Biochemist: An arginine juts from a target helix, right beside a lysine on our 63-residue minibinder. The target is a DUF4142 domain-containing protein from Bosea.

Target: MNQIFHPTRRALLHGLAVAVLTASAAHAQAPIPAKDFVQQTAVAQMFGIESATLALHKSHSPAIKDFAHALASEQGAVTSGLRRIVATRSDIALPDRPDGRHLDLLRDLTDKQGTAFDKAYVEAQRATHRNAARLMERYASEGDDAELKSFAAQSLPVFRELERKSQELAVTP

Starting binder: MTELEKRVRKLFPNASDDEAKFIFKFAEKLKKELGDEKLEDYMKKYFGLPMKVMEERFKKEEK

A model of the two together, with the target as the first chain:
Amino acid sequence: MNQIFHPTRRALLHGLAVAVLTASAAHAQAPIPAKDFVQQTAVAQMFGIESATLALHKSHSPAIKDFAHALASEQGAVTSGLRRIVATRSDIALPDRPDGRHLDLLRDLTDKQGTAFDKAYVEAQRATHRNAARLMERYASEGDDAELKSFAAQSLPVFRELERKSQELAVTP
Amino acid sequence: MTELEKRVRKLFPNASDDEAKFIFKFAEKLKKELGDEKLEDYMKKYFGLPMKVMEERFKKEEK
């Protein structure tokens, strides 16, 4: 659940004793590296854009289609801003595609129809934008790169608005 | 129809009217912020994946 899979983590190399110790370290919380912030932000944006495009294709809900169009209006500038910052940096690259987890989520959405699609889409949008808003807030406060902290602070309202809109969505039978 | 709308339709001829409108609004922001030079490459990056081609890639992907 909160355990991201590194290739060796299921081997239980040090899980029991280390888990107790890492709880203490989690309170101090290491800063998110700039590379990880960019990666996580970019894949969240890709998922939001790609799942919204699926929703326009598959959903018959006017509310969901309106949300997808709101996403285009809100995310274009944020996406462009991130690309502009990274373009001047030799130490950071944008991913060319979503990560495996987000590809699995897109596949799951693709396999659903009708009300089941609408429900899964809304749940995915709520989770994605909640997590992205938290990422922006955390990086703005605790990040290790001044330019990306400023970007995170400026982008936070965009992600909070999309989170708010996603929470207001109702799945209409 | 604007020049950008024509470019969206040319790049994504199978897009529905709603899909084309979504792509156009997003591309408008990209063009304003990043200029025109790589605009079509960006559109393909963000919108090529939802097309049917990626369905087979999703089936092949590991978890």
């Amino acid at each position: 659940m909160n355990q991201i899979f590194h290739p060796t983590r299921r081997a239980l190399l040090h899980g029991l004793a280390v888990a107790v110790l890492t709880a203490s370290a989690a309170h101090a919380q290491a800063p998110i590296p700039a590379k990880d912030f960019v990666q996580q932000t970019a894949v969240a944006q890709m998922f939001g854009i790609e799942s919204a495009t699926l929703a326009l294709h598959k959903s018959h809900s006017p509310a969901i289609k309106d949300f997808a169009h709101a996403l285009a209006s809100e995310q274009g500038a944020v996406t462009s801003g991130l690309r502009r910052i990274v373009a001047t940096r030799s130490d950071i690259a944008l991913p060319d595609r979503p990560d495996g987890r987000h590809l699995d989520l897109l596949r799951d959405l693709t396999d659903k129809q009708g009300t089941a699609f609408d429900k899964a889409y809304v749940e995915a949008q709520r989770a994605t934008h909640r997590n992205a808003a938290r990422l922006m807030e955390r990086y703005a406060s605790e990040g290790d790169d001044a330019e990306l902290k400023s970007f995170a602070a400026q982008s936070l309202p965009v992600f909070r608005e999309l989170e708010r809109k996603s929470q207001e969505l109702a799945v209409t039978p | 129809m604007t020049e950008l709308e024509k470019r969206v339709r040319k790049l994504f001829p199978n897009a529905s009217d709603d899909e084309a409108k979504f792509i156009f609004k997003f591309a408008e922001k990209l063009k304003k912020e990043l200029g025109d030079e790589k605009l079509e490459d960006y559109m393909k990056k963000y919108f090529g994946l939802p097309m049917k081609v990626m369905e087979e890639r999703f089936k092949k992907e590991e978890k």

Structural biologist: That is the target's R83, on a helical surface met by binder helices 2 and 3. Every structure and binding change here is computed, with nothing measured at the bench.

Biochemist: Rate L30V, K45R and F58E together. Binder L30 touches target S80, K45 lies against R83 while pairing with target D96, and F58 grazes target T110.

Structural biologist: Neutral, most likely, by prediction. The variant cannot be placed reliably, so contacts explain nothing. The start remains our working design.

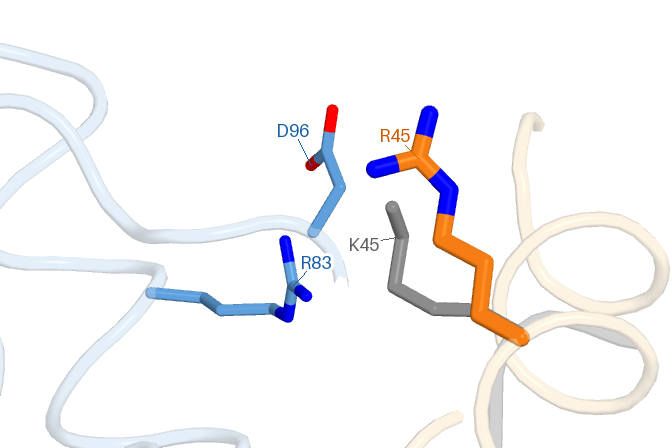
K45R near target R83 and D96, with the old side chain gray, the new one orange and target residues blue. Only one of the repeated predictions is pictured each time, with dashes for its possible hydrogen bonds; the text follows the consensus of the predictions, so the two can differ.

Biochemist: Are K25L, E33R and F47V likely to harm binding? K25 touches target A72, E33 meets target S80 and R84, and F47 rests on target I49.

Structural biologist: Yes, they are predicted to be harmful, and are dropped. The pose is uncertain. Replacing a salt bridge to R84 with repulsion could hurt, as could shrinking F47.

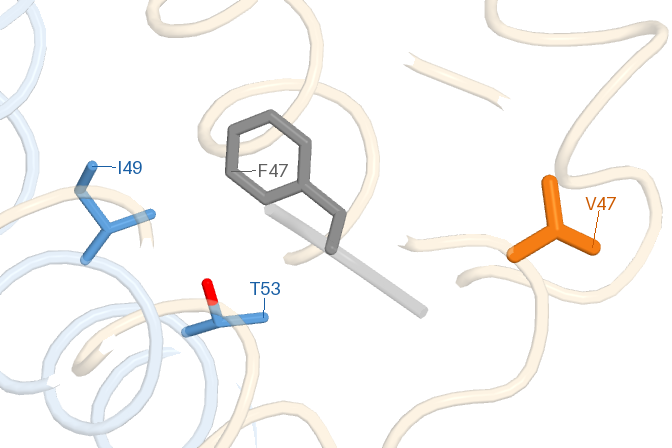
F47V laid onto the earlier design's pose, with target I49 and T53.

Biochemist: Would K45V alone, removing the lysine beside target R83 and D96, tighten or loosen the grip?

Structural biologist: Tighten it, in the prediction, and it enters the working design. Valine only brushes target M46, E50, R83 and D96. Relieving repulsion with R83 probably outweighs losing the salt bridge to D96.

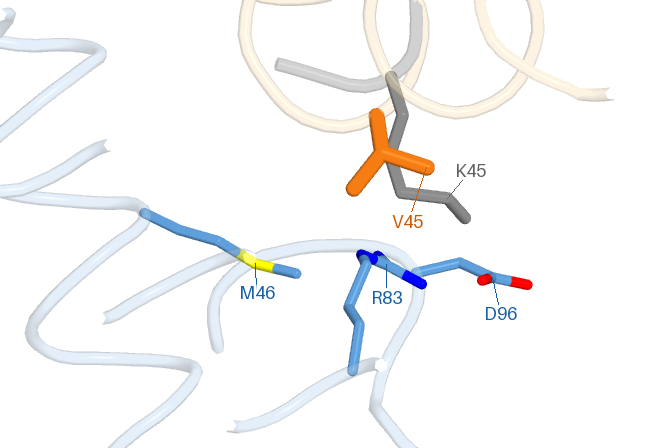
K45V with target M46, R83 and D96.

Biochemist: Does adding E33D, V45Q and R57E make it bind more tightly? E33 pairs with target R84, V45 has those faint contacts, and R57 touches target T110.

Structural biologist: Yes, modelled binding is tighter, and all three stay. D33 hydrogen-bonds to target S80 and makes a backbone hydrogen bond with R84. Q45 bonds to target R83 and the backbone of P95 and D96, while E57 pairs with target K58. An uncharged amide seems well suited beside arginine, though no edit is isolated.

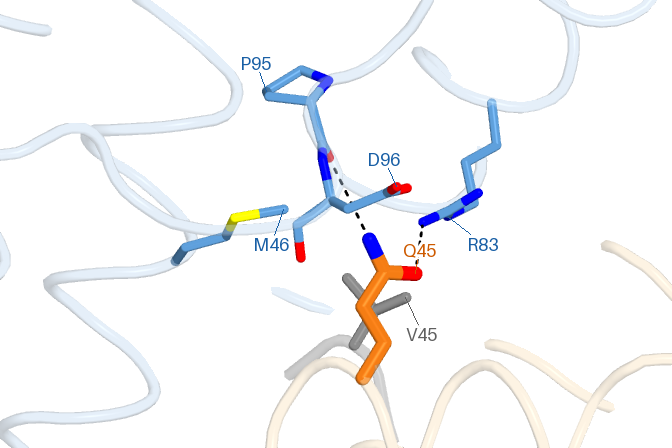
V45Q with target M46, R83, P95 and D96.

Biochemist: How do F26Q, K29W and M54Y rate? F26 covers target I49, Q75, G76 and T79, K29 meets target G76 and A77, and M54 touches target L54 and H57.

Structural biologist: Very harmful, by prediction, so they are discarded. No dependable pose emerges. Glycine leaves room for a ring to lie against a helix, so losing F26 may matter, but the two new aromatics could also crowd the interface.

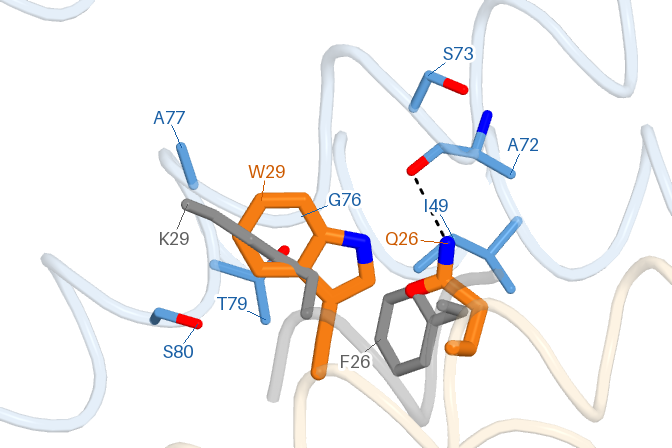
F26Q and K29W with target residues including I49, G76, A77 and T79.

Biochemist: Are A15I and P50Q likely to do harm? A15 sits in a loop without steady target contact, and P50, in helix 3, touches target E50 and T53.

Structural biologist: No, a benefit is predicted, and both are kept. I15 still has no steady partner, while Q50 lies against target E50 and L54, with a backbone hydrogen bond to E50. Replacing proline frees a backbone NH, which may contribute.

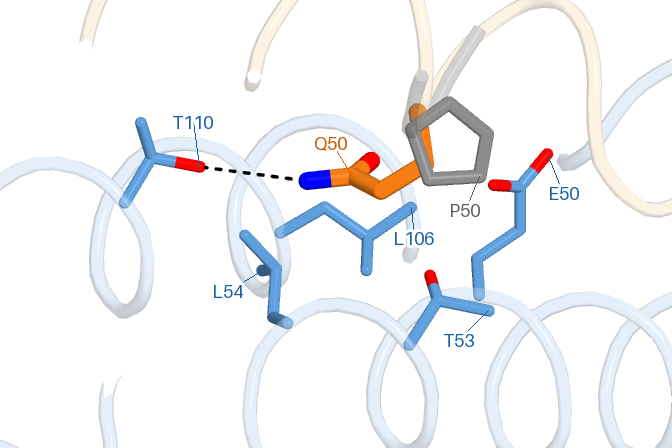
P50Q with target residues including E50, T53 and L54.

Biochemist: Would D18E, K29I and L49P tighten or loosen things? D18 bonds to target K65 and H69, K29 touches target G76 and A77, and L49 skims target E50 and L103.

Structural biologist: Tighten the computed grip, so all carry forward. E18 keeps both bonds and also rests against target L56, K65 and H69. I29 covers target S73 and G76, and P49 has no stable contact. Glutamate's extra reach is one plausible contributor.

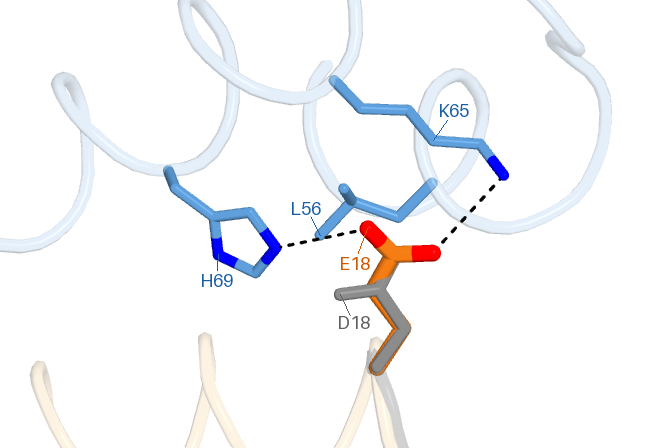
D18E with target L56, K65 and H69.

Biochemist: Does a Q50M, E57R variant bind more tightly? Q50 touches target E50, and E57 just reaches target T110.

Structural biologist: No, predicted binding is essentially unchanged, and the working design stands. M50 spreads over target E50, L54 and L106, while R57 meets target T110 and pairs with D111. Binder F22 and F47 lose target T53, perhaps offsetting those gains.

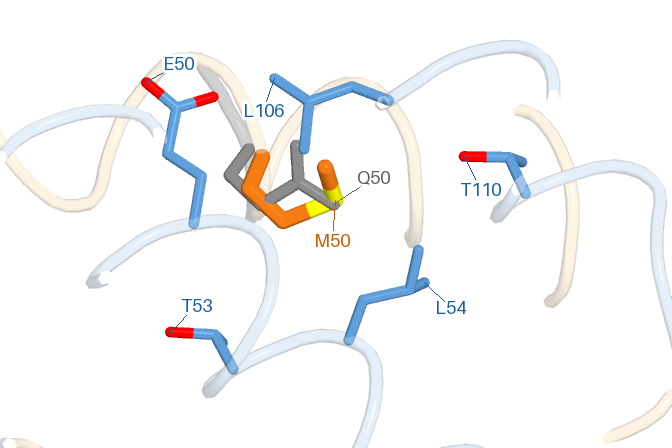
Q50M with target residues including E50, L54 and L106.

Biochemist: Rate Q50A, which trims the glutamine lying against target E50.

Structural biologist: Harmful in the prediction, so glutamine stays. Alanine touches target E50 and T53 and makes a backbone hydrogen bond with E50, but binder F22 loses target L71 and binder M51 loses T53. With methionine apparently tolerated, side-chain length seems useful here.

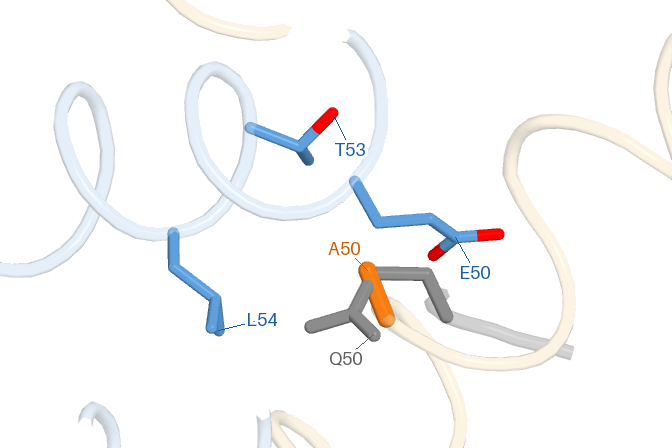
Q50A with target E50, T53 and L54.

Biochemist: Are E18Q, K21S and E61Q likely to be harmful? E18 engages target L56, K65 and H69, K21 leans on that same histidine, and E61 grazes target H57.

Structural biologist: Yes, severely, as modelled, and none is kept. Q18 hydrogen-bonds to K65 but loses the salt bridge and its other partners. S21 scarcely reaches H69, and Q61 brushes target Q113. The weakened network around K65 and H69 is a likely cause.

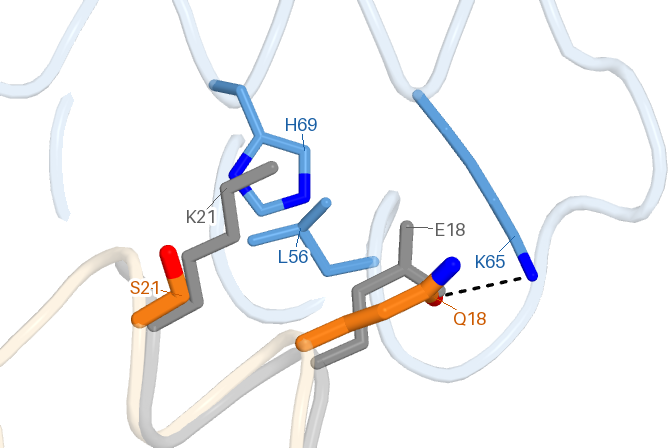
E18Q and K21S with target L56, K65 and H69.

Biochemist: Would E19M, F22V and Y46F tighten or loosen the hold? E19 hydrogen-bonds to target H57. F22 nestles among target I49, A52, T53, L56, A68, H69, L71 and A72. Y46 touches target T79 and bonds to R83.

Structural biologist: Loosen it greatly, the prediction says, so they go. With no trustworthy pose, I can only infer that valine underfills the pocket and phenylalanine lacks the hydroxyl for R83.

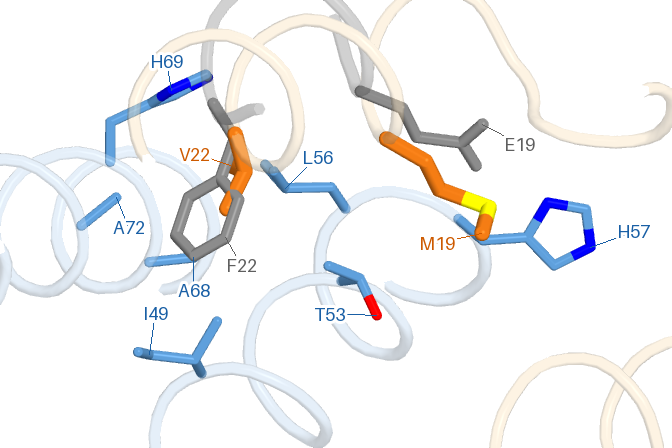
F22V and E19M with target residues including I49, L56, H57 and H69.

Biochemist: Do F47L, E57D and E61L give tighter binding? F47 rests on target I49 and T53, while E57 and E61 skim target T110 and H57, respectively.

Structural biologist: No, expected binding is far weaker, and they are set aside. The pose is unresolved. Both sets replacing F47 have fared worse, hinting that its ring matters, though neither isolates it.

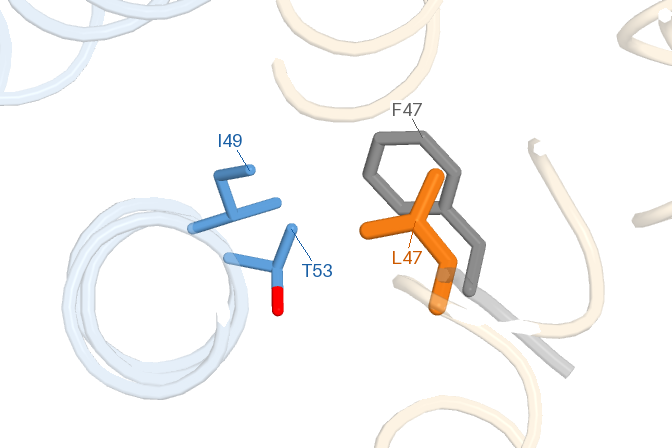
F47L with target I49 and T53.

Biochemist: Rate L30M with Y46I. L30 touches target T79 and S80, and Y46 meets target T79 and hydrogen-bonds to R83.

Structural biologist: Very harmful, as computed, so neither stays. M30 keeps only T79, and I46 merely brushes target I49 and E50. Binder Q45 also loses its bond to R83, suggesting that the tyrosine helps hold that arginine in place.

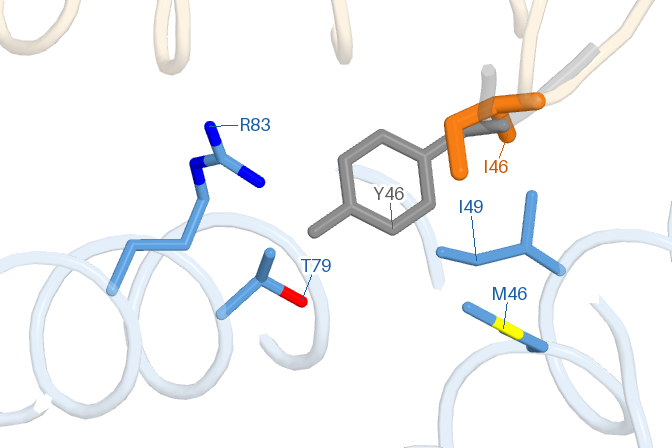
Y46I with target M46, I49, T79 and R83.

Biochemist: Are T2S, E19L and M54I likely to hurt? T2 has no steady partner, E19 bonds to target H57, and M54 touches target T53, L54 and H57.

Structural biologist: No, they are predicted to help, and join the working design. L19 lies on target T53 and L56, I54 keeps H57, and S2 stays free. Binder Q50 gains a hydrogen bond to target E50. Leucine may usefully extend the nonpolar patch beside binder F22.

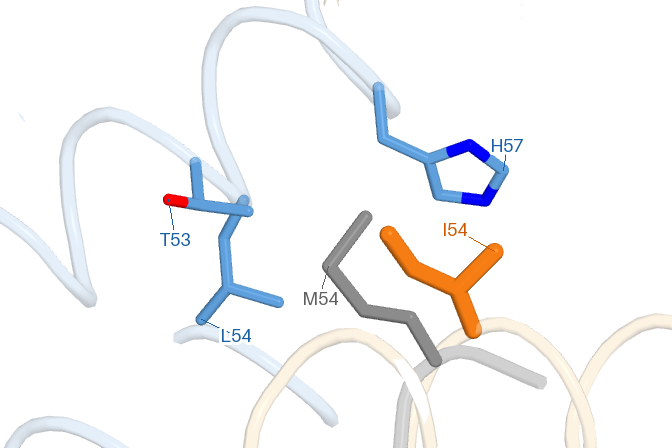
M54I with target T53, L54 and H57.

Biochemist: Would L19F, F26A and Q45R tighten or loosen the grip? L19 covers target T53 and L56, F26 covers target I49, G76 and T79, and Q45 bonds to target R83.

Structural biologist: Loosen it sharply, by prediction, and they are rejected. No reliable placement results. Stripping the ring from position 26 and returning positive charge beside R83 are both suspects, as is extra bulk at 19.

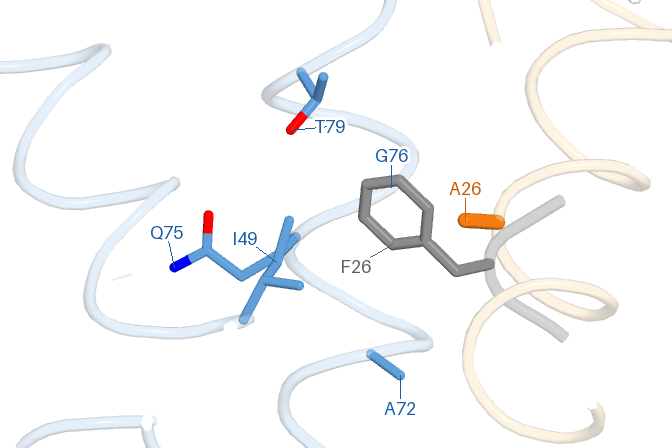
F26A with target residues including I49, G76 and T79.

Biochemist: Does the F22Y, D33E, I54Y variant bind more tightly? F22 fills its pocket around target A52 and A68, D33 bonds to target S80 and R84, and I54 touches target H57.

Structural biologist: No, modelled binding is much weaker, so nothing changes. Y22 stays in the pocket, bonding to the backbone of target I49. E33 pairs with R84 but loses the S80 hydrogen bond, and Y54 keeps H57. Those contacts hardly explain so large a drop, though burying a hydroxyl may be costly.

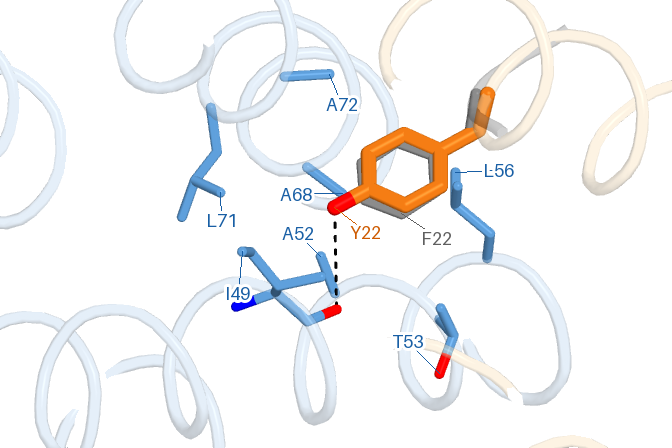
F22Y with target residues including I49, A52, L56 and A68.

Biochemist: How does F22Y rate alongside K25L and E57R? F22 occupies that pocket, K25 touches target A72, and E57 bonds to target H57 and K58.

Structural biologist: Very harmful in the prediction, and the set is dropped. Y22 loses target I49, L25 has no steady contact, and R57 switches to target D111. Since E57R appeared in a neutral trial, suspicion falls more on tyrosine, although K25L has also appeared only in losing sets.

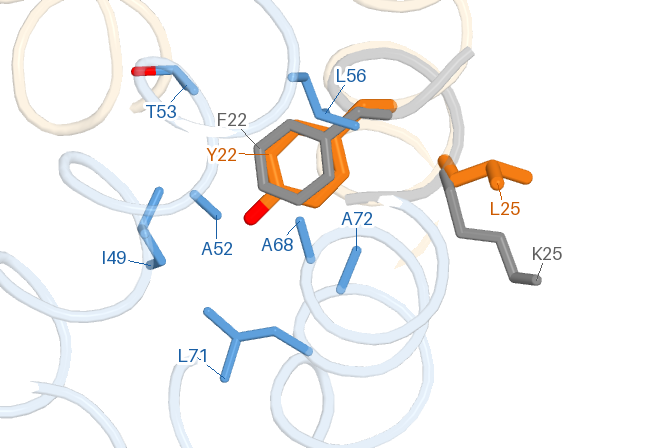
F22Y and K25L with target residues including I49, A52, L56 and A72.

Biochemist: Are V8I, E28K and F58A likely to be harmful? They sit in helices 1, 2 and 3, respectively, and none steadily touches the target.

Structural biologist: No, they are computed to be beneficial, and are kept. The new residues make no steady contact either. Binder L30 gains target T79, while binder K25 and V53 lose target A72 and T110. The contacts do not explain this improvement.

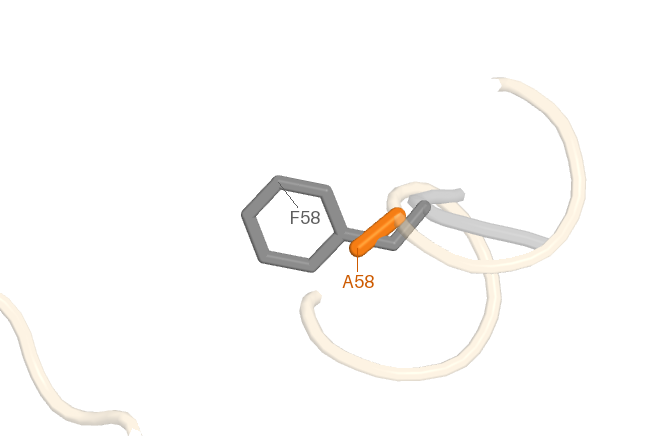
F58A, with no target residue close enough to be drawn.

Biochemist: Which design comes out best overall?

Structural biologist: That one, predicted to bind far better than the start, with a confidently modelled interface.

Final binder: MSELEKRIRKLFPNISDELAKFIFKFAKILKKDLGDEKLEDYMKQYFGPQMKVIEEEAKKEEK

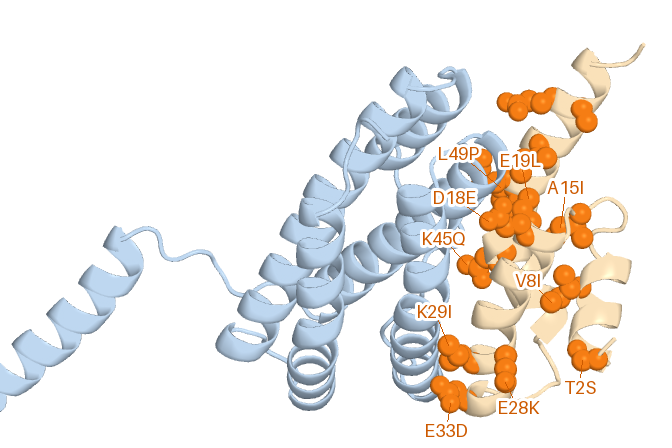
The final complex, with the target pale blue, the binder pale orange and side chains that differ from the start as orange spheres.

Biochemist: So what does this target want from a binder?

Structural biologist: Along binder helix 2, the predictions favor a nonpolar center: F22 in the pocket formed by target A52, L56, A68 and A72, and F26 over target I49, G76 and T79. Aliphatic side chains at 19, 29, 30 and 34 flank those rings. Acids hold the ends, E18 at target K65 and H69, and D33 at target S80 and R84.

On helix 3, they favor uncharged hydrogen-bonding partners for target R83, namely Q45 and Y46. They also favor F47 against target I49, a long side chain such as glutamine at 50, I54 on target H57, and E57 beside target K58, though arginine at 57 was once tolerated.

They disfavor positive charge at binder position 45 and alanine at 50, the two lessons from single edits. Less certainly, because the edits came in groups, they argue against neutralizing E18, adding a hydroxyl to F22, or removing the rings at 22, 26, 46 and 47.